Scientist: The target is a HIT domain-containing protein: MAYDDQNIFAKILRGELPAIKVYEDDQVLAFMDIMPQADGHTLVIPKTPAVTLLDLPPEAAAYTIQIVQKIAKAMEKALNLEGIVLMQLSGAAAGQTVPHVHFHLIPTNVHQLGRHAVELGDQEKIKELAEKIKAAL

The starting nanobody, numbered sequentially along its chain, is: EVQLVESGGGVVQPGGSLRLSCAASGSSISKYVMYWYRQAAGIERELIATITPDDLTWYVDSVKGRFTISRDNSENTMYLQMNSLRAEDTGLYYCAAQHLRSSSTDIYWGQGTLVTVSS

Folding the sequences together gives this model.
């Protein structure tokens, strides 16, 4: 699948679009979802241009999942969570909405996912949760 | 499916101010990243300001400190406050919207409003 660098996440990576960041290194960026499925909903993306996990080079995939783990542990500690959904959707048929590979960390029950309506979250709460997660890294 | 209409353009002297509006219909701007672009004669469209649904902003260096992007979800409208205008700010100003959660990278454009900075 051809990568289109005009997608929203590519713009975030280039600094053309701001995001509430919780972690960044040379290979990976993690930031808050502003239309969260649950409080603390975090996105982790490799900086490597790839549409899905199926396109991501193996070394980038291997490193990215380590960062996913690091952030999930910080979320669990910071928010006193009892469960987290990890989700990556490959292709529009699976529900992928942004064509840059991203991993969702959602503190919710899997049976609560799949709502049709998506609403903007409470901006101040999202920023507060981001600070808590960063402090637990 | 969002439709955008710009207004507020006009003729102004250097050092003056204008406020542009971008009224949206057909969908809530809360679902979109919103942009202002400008196009001077003979030049390609330039992205000059961005605002996210949660009011995070970005500006190109040439307008930083002089222009302010904002939005009001209750009025379904985005704004660009332009202060300390210069001759090089003359051009056609477009608002644009890109859906935050779309597998398409389509951008929805307004028709533009003309800003002329002239003595």
């Amino acid at each position: 699948m051809a990568y289109d660098d005009q997608n929203i996440f590519a713009k975030i990576l280039r600094g053309e679009l701001p995001a509430i960041k919780v972690y960044e290194d040379d290979q990976v960026l993690a930031f808050m979802d502003i239309m969260p499925q649950a409080d603390g909903h975090t996105l982790v993306i490799p900086k490597t241009p790839a549409v899905t996990l199926l396109d991501l080079p193996p070394e980038a995939a291997a490193y990215t999942i380590q960062i996913v783990q690091k952030i999930a542990k910080a979320m669990e500690k910071a928010l006193n969570l009892e469960g987290i959904v990890l989700m990556q959707l490959s292709g529009a048929a699976a529900g992928q909405t942004v064509p840059h590979v991203h991993f969702h960390l959602i503190p919710t029950n899997v049976h609560q996912l799949g709502r049709h309506a998506v609403e903007l979250g409470d901006q101040e709460k999202i920023k507060e949760l981001a600070e808590k997660i960063k402090a637990a890294l | 499916e969002v439709q955008l209409v710009e207004s507020g353009g006009g003729v102004v002297q250097p050092g003056g101010s204008l406020r542009l509006s971008c009224a949206a219909s057909g969908s809530s701007i809360s679902k979109y990243v919103m942009y202002w672009y400008r196009q001077a004669a003979g030049i390609e469209r330039e992205l000059i300001a961005t605002i996210t649904p949660d009011d995070l902003t970005w500006y190109v260096d040439s307008v930083k400190g002089r222009f302010t992007i904002s939005r009001d979800n209750s009025e379904n409208t985005m704004y660009l406050q332009m202060n300390s205008l210069r001759a090089e700010d003359t051009g056609l100003y477009y608002c644009a919207a890109q859906h935050l959660r779309s597998s398409s990278t389509d951008i929805y454009w307004g028709q533009g409003t003309l800003v002329t900075v002239s003595s």

Colleague: All structures here, and all effects on binding, are computed rather than measured.

Scientist: What does R101→Y do in the binder's CDR3?

Colleague: It is predicted to be beneficial and becomes the incumbent, the design we build on. Arginine forms a salt bridge with target D33 and a hydrogen bond to the M35 backbone. Tyrosine instead hydrogen-bonds to D33 and lies against F9, D33 and M35. Its ring probably suits this partly hydrophobic patch while its hydroxyl satisfies the acid.

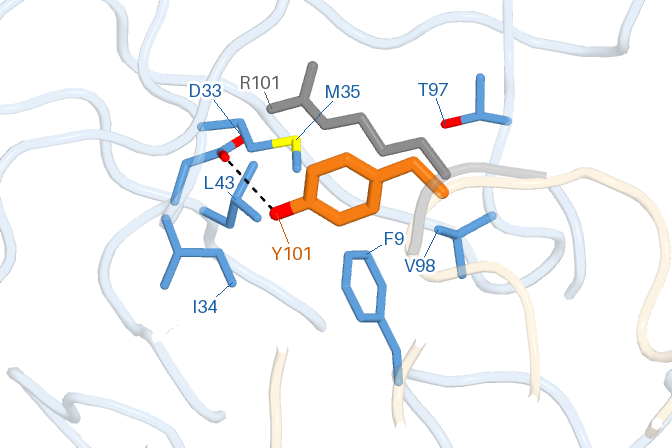
R101→Y, with the old side chain gray, the new one orange, and target residues including F9, D33 and M35 blue. Throughout, dashed lines are the polar contacts of just the one model drawn; the description keeps to bonds found in a majority of the models.

Scientist: And T105→N, in the same loop?

Colleague: That is neutral by the score, so threonine stays. Both residues hydrogen-bond to target D4, but the packing shifts from D4, Q6 and N7 to N7 and P99. Contacts gained and lost elsewhere may balance out.

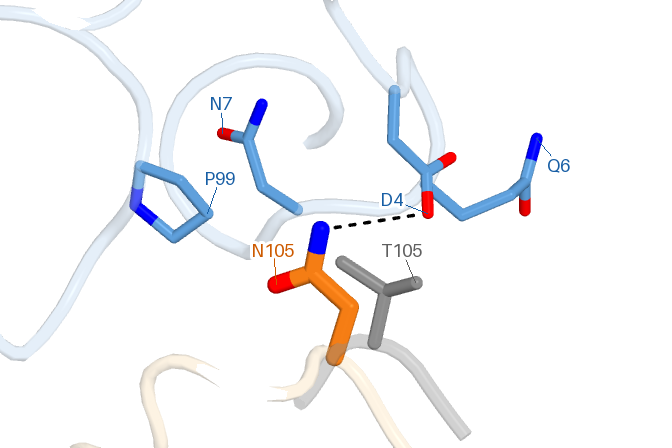
T105→N beside target D4, Q6, N7 and P99.

Scientist: How does D54→G fare in CDR2?

Colleague: The modelled interaction gets stronger, and glycine is carried forward. Aspartate rests against target I34 and has a backbone hydrogen bond with Q123, whereas glycine only grazes I34, L120 and Q123. Binder K31 now reaches target M35, and binder L56 reaches I20, though other contacts lapse. Removing a charge from beside hydrophobic residues may be what helps.

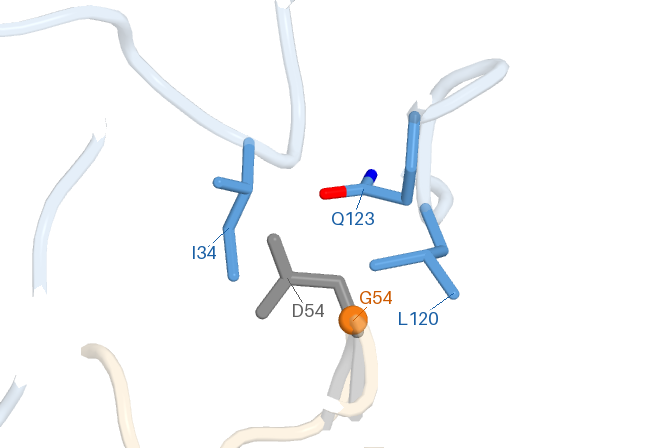
D54→G near target I34, L120 and Q123.

Scientist: What about T50→V, also in CDR2?

Colleague: It underperforms in silico and is dropped. Valine has a similar shape and still touches target L17, but it lacks the hydroxyl that bonds to the E16 backbone. That missing bond is the likely cost.

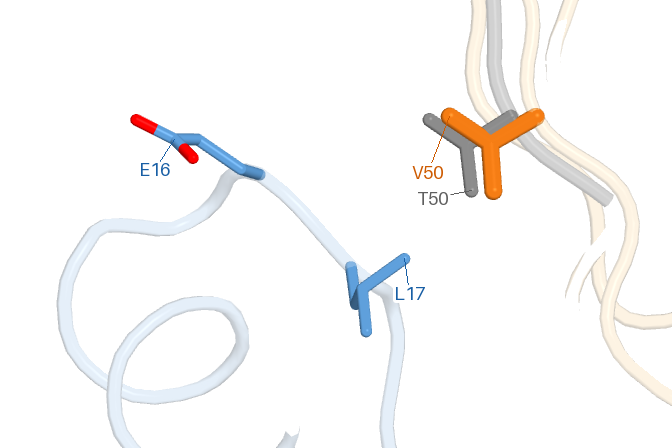
T50→V with target E16 and L17.

Scientist: Suppose CDR3 takes S103→H and T105→K together.

Colleague: The predicted loss is large, so neither is kept. Histidine touches target T97 but gives up serine's backbone hydrogen bond to it. Lysine forms a salt bridge with target D4, replacing threonine's hydrogen bond, and loses the packing against Q6 and N7. Either substitution could be responsible.

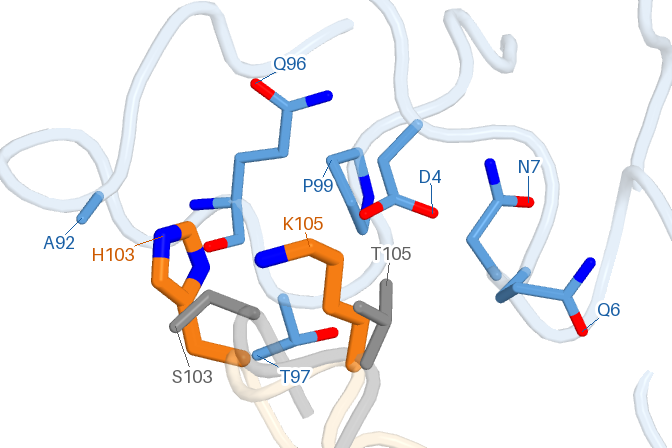
S103→H and T105→K among target D4, Q6, N7 and T97.

Scientist: Back in CDR2, what happens with G54→N?

Colleague: The variant ties with the incumbent by the score, and glycine remains. Where glycine makes little contact, asparagine sits against target I34 and Q123 and hydrogen-bonds to Q123, while binder L56 loses target I20. The tie suggests that the earlier gain owes more to removing aspartate's charge than to glycine's flexibility.

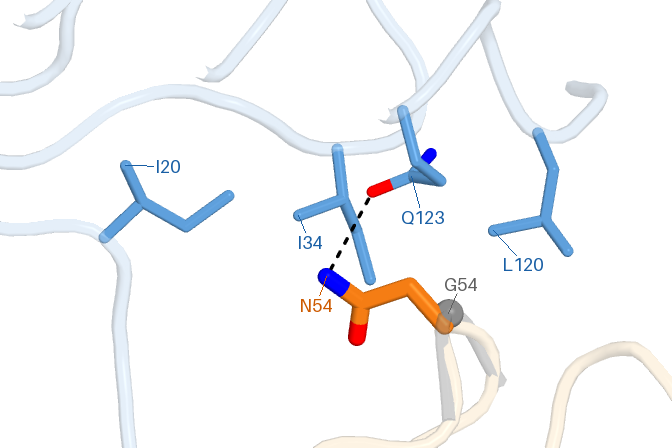
G54→N beside target I20, I34, L120 and Q123.

Scientist: And L56→H in CDR2 with S103→T in CDR3?

Colleague: The pair is predicted to be deleterious and is set aside. Histidine retains target P18 and I20, loses A19 and adds a hydrogen bond to Q123. Threonine preserves the backbone bond to target T97 and adds packing there and at A92. Meanwhile, binder Y101 loses its packing against target F9 and D33. That may matter, but the substitutions' effects cannot be separated.

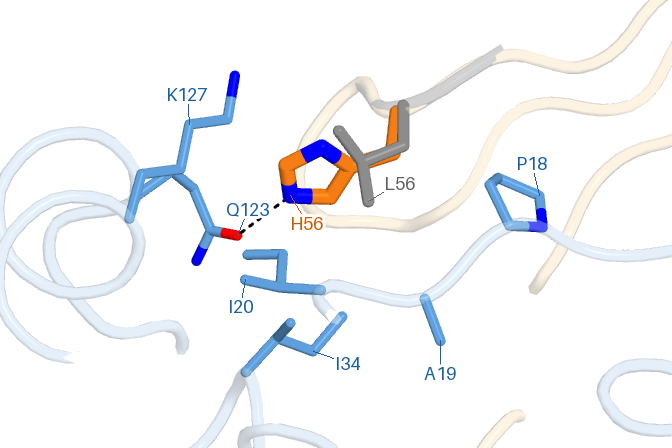
L56→H with target P18, A19, I20 and Q123.

Scientist: What comes of V33→L in CDR1?

Colleague: The modelled interaction gets much weaker, so valine stays. Both side chains touch target I8 and L17, so their own contacts do not explain it. However, binder Y35 and Q98 lose their hydrogen bonds to target K11. The longer leucine may disturb a closely fitted region.

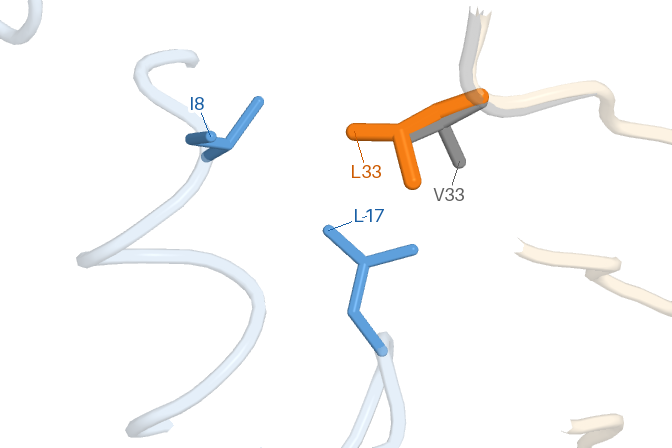
V33→L against target I8 and L17.

Scientist: How about L100→M with Y101→E in CDR3?

Colleague: That variant is inferior by the score, and the incumbent holds. Methionine keeps target I34 and trades M35 for I8. Glutamate loses tyrosine's packing and hydrogen bond and puts a negative charge near target D33. Repulsion is a plausible cause, although methionine's share is unknown.

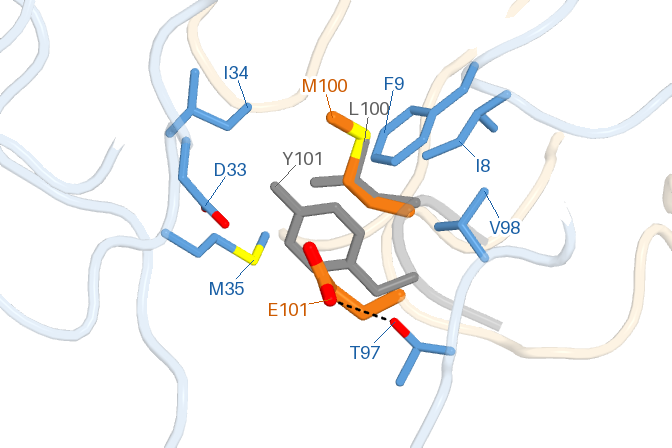
L100→M and Y101→E near target I8, F9, D33, I34 and M35.

Scientist: What does P53→V do in CDR2?

Colleague: It brings a large predicted loss and is discarded. Proline touches target I34, whereas valine touches L120, and binder K31 loses target M35. These changes seem small for such an effect. Proline's constrained backbone may hold the loop in a useful shape.

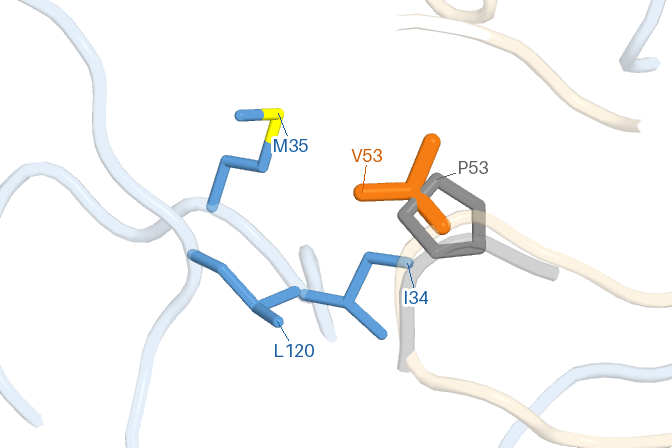
P53→V beside target I34, M35 and L120.

Scientist: And S102→R in CDR3?

Colleague: It underperforms the incumbent in silico, so serine is retained. Serine merely brushes target T97, V98 and P99. Arginine gains a backbone hydrogen bond to T97, which makes no use of its long side chain, and binder V33 loses target I8. The bulk may shift how the binder sits, though the contacts leave this uncertain.

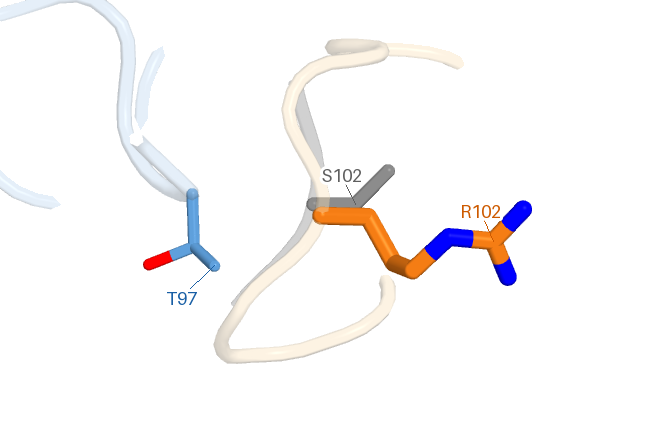
S102→R next to target T97.

Scientist: What about L100→Y, nearby in that loop?

Colleague: This is superior by the score and becomes the incumbent. Leucine lies against target I34 and M35, and tyrosine against I8 and I34. Methionine reaches the same residues in the variant carrying E101, so that variant's loss need not count against this arrangement. The broad aromatic ring may cover these isoleucines well.

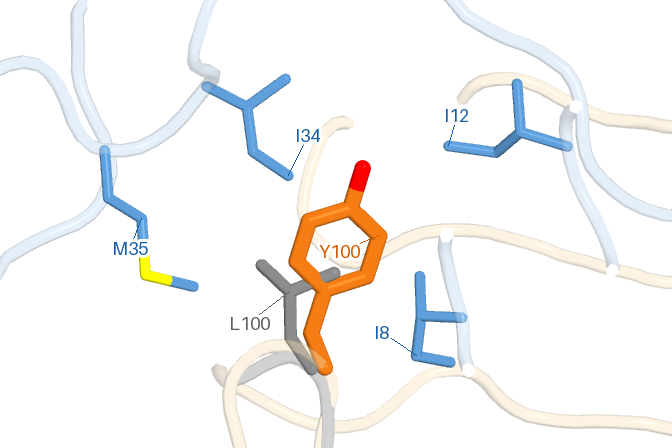
L100→Y among target I8, I12, I34 and M35.

Scientist: How does T105→H fare in CDR3?

Colleague: It is predicted to be strongly deleterious, and threonine stays. Histidine touches target N7 and P99, giving up the packing against D4 and Q6 and the hydrogen bond to D4. The neutral asparagine variant packs like histidine but retains that bond, which points to the bond, or to histidine's bulk, as the difference.

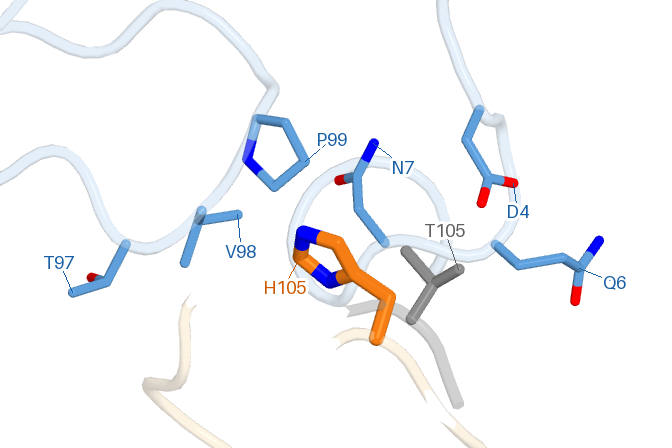
T105→H with target D4, Q6, N7 and P99.

Scientist: Suppose G54→N in CDR2 is combined with S103→R in CDR3.

Colleague: Together they give a predicted gain, and both are carried forward. Asparagine again meets target I34 and hydrogen-bonds to Q123. Arginine exchanges serine's backbone bond with target T97 for a hydrogen bond to the Q96 backbone, and lies along M1, A92 and T97. Since G54→N alone is neutral, arginine's wider reach probably contributes more, although that comparison comes from a binder without Y100.

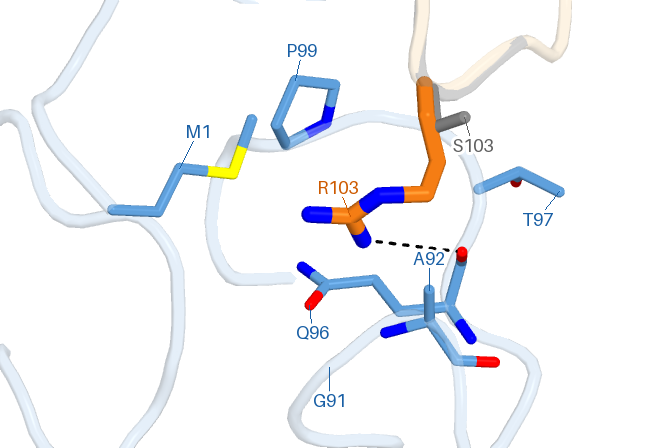
S103→R near target M1, A92, Q96 and T97.

Scientist: And R103→Y at that same CDR3 position?

Colleague: The modelled interaction is about as strong as before, so arginine remains. Tyrosine keeps target M1 and A92, adds packing against G91, Q96 and P99, and restores the backbone bond to T97 in place of the Q96 bond. Covering this surface may matter more than carrying a positive charge.

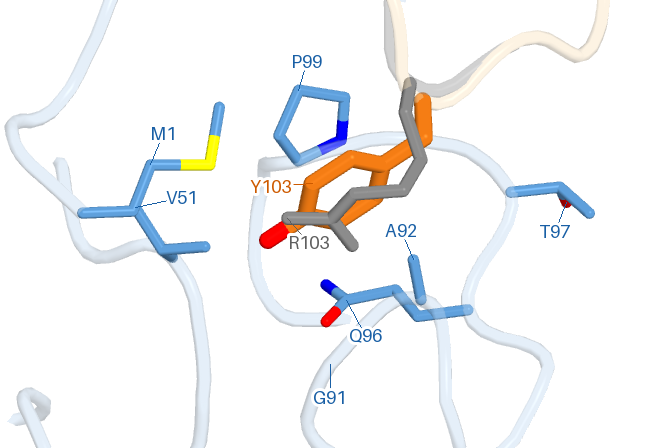
R103→Y among target M1, G91, A92, Q96, T97 and P99.

Scientist: Which design ranks highest overall?

Colleague: The one carrying D54→N, L100→Y, R101→Y and S103→R. It is far superior to the start by the score, and its interface is predicted with confidence: EVQLVESGGGVVQPGGSLRLSCAASGSSISKYVMYWYRQAAGIERELIATITPNDLTWYVDSVKGRFTISRDNSENTMYLQMNSLRAEDTGLYYCAAQHYYSRSTDIYWGQGTLVTVSS

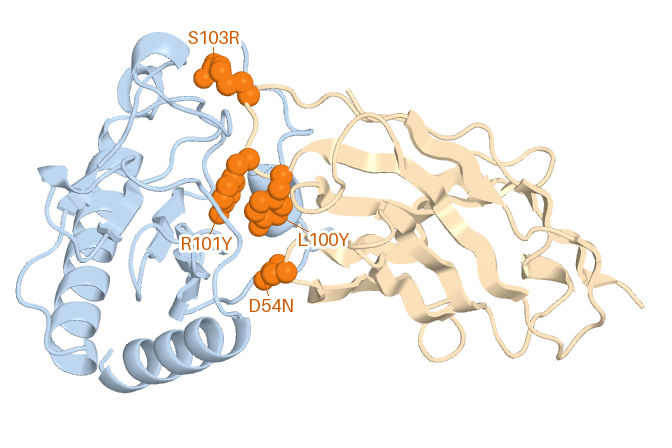
The final complex, with the target pale blue, the binder pale orange, and side chains that differ from the start as orange spheres.

Scientist: So what does this target want from a binder?

Colleague: The predictions favor tyrosines at binder positions 100 and 101, covering target I8, F9, I34 and M35 and hydrogen-bonding to D33. They also favor arginine or tyrosine at 103, reaching target M1 and A92, and a small polar residue at 105, threonine or asparagine, bonded to target D4.

In the other loops, they favor a compact valine at 33 against target I8 and L17, a hydroxyl at 50 for the E16 backbone, proline at 53, and uncharged glycine or asparagine at 54. Binder Y35, W58 and Q98 add hydrogen bonds, though no variant replaces them.

On this evidence, avoid leucine at 33, valine at 50 or 53, arginine at 102 and histidine at 105. An acid facing target D33 also looks unfavorable, as do histidine at binder 56 or 103 and lysine at 105, but each appears only alongside another substitution.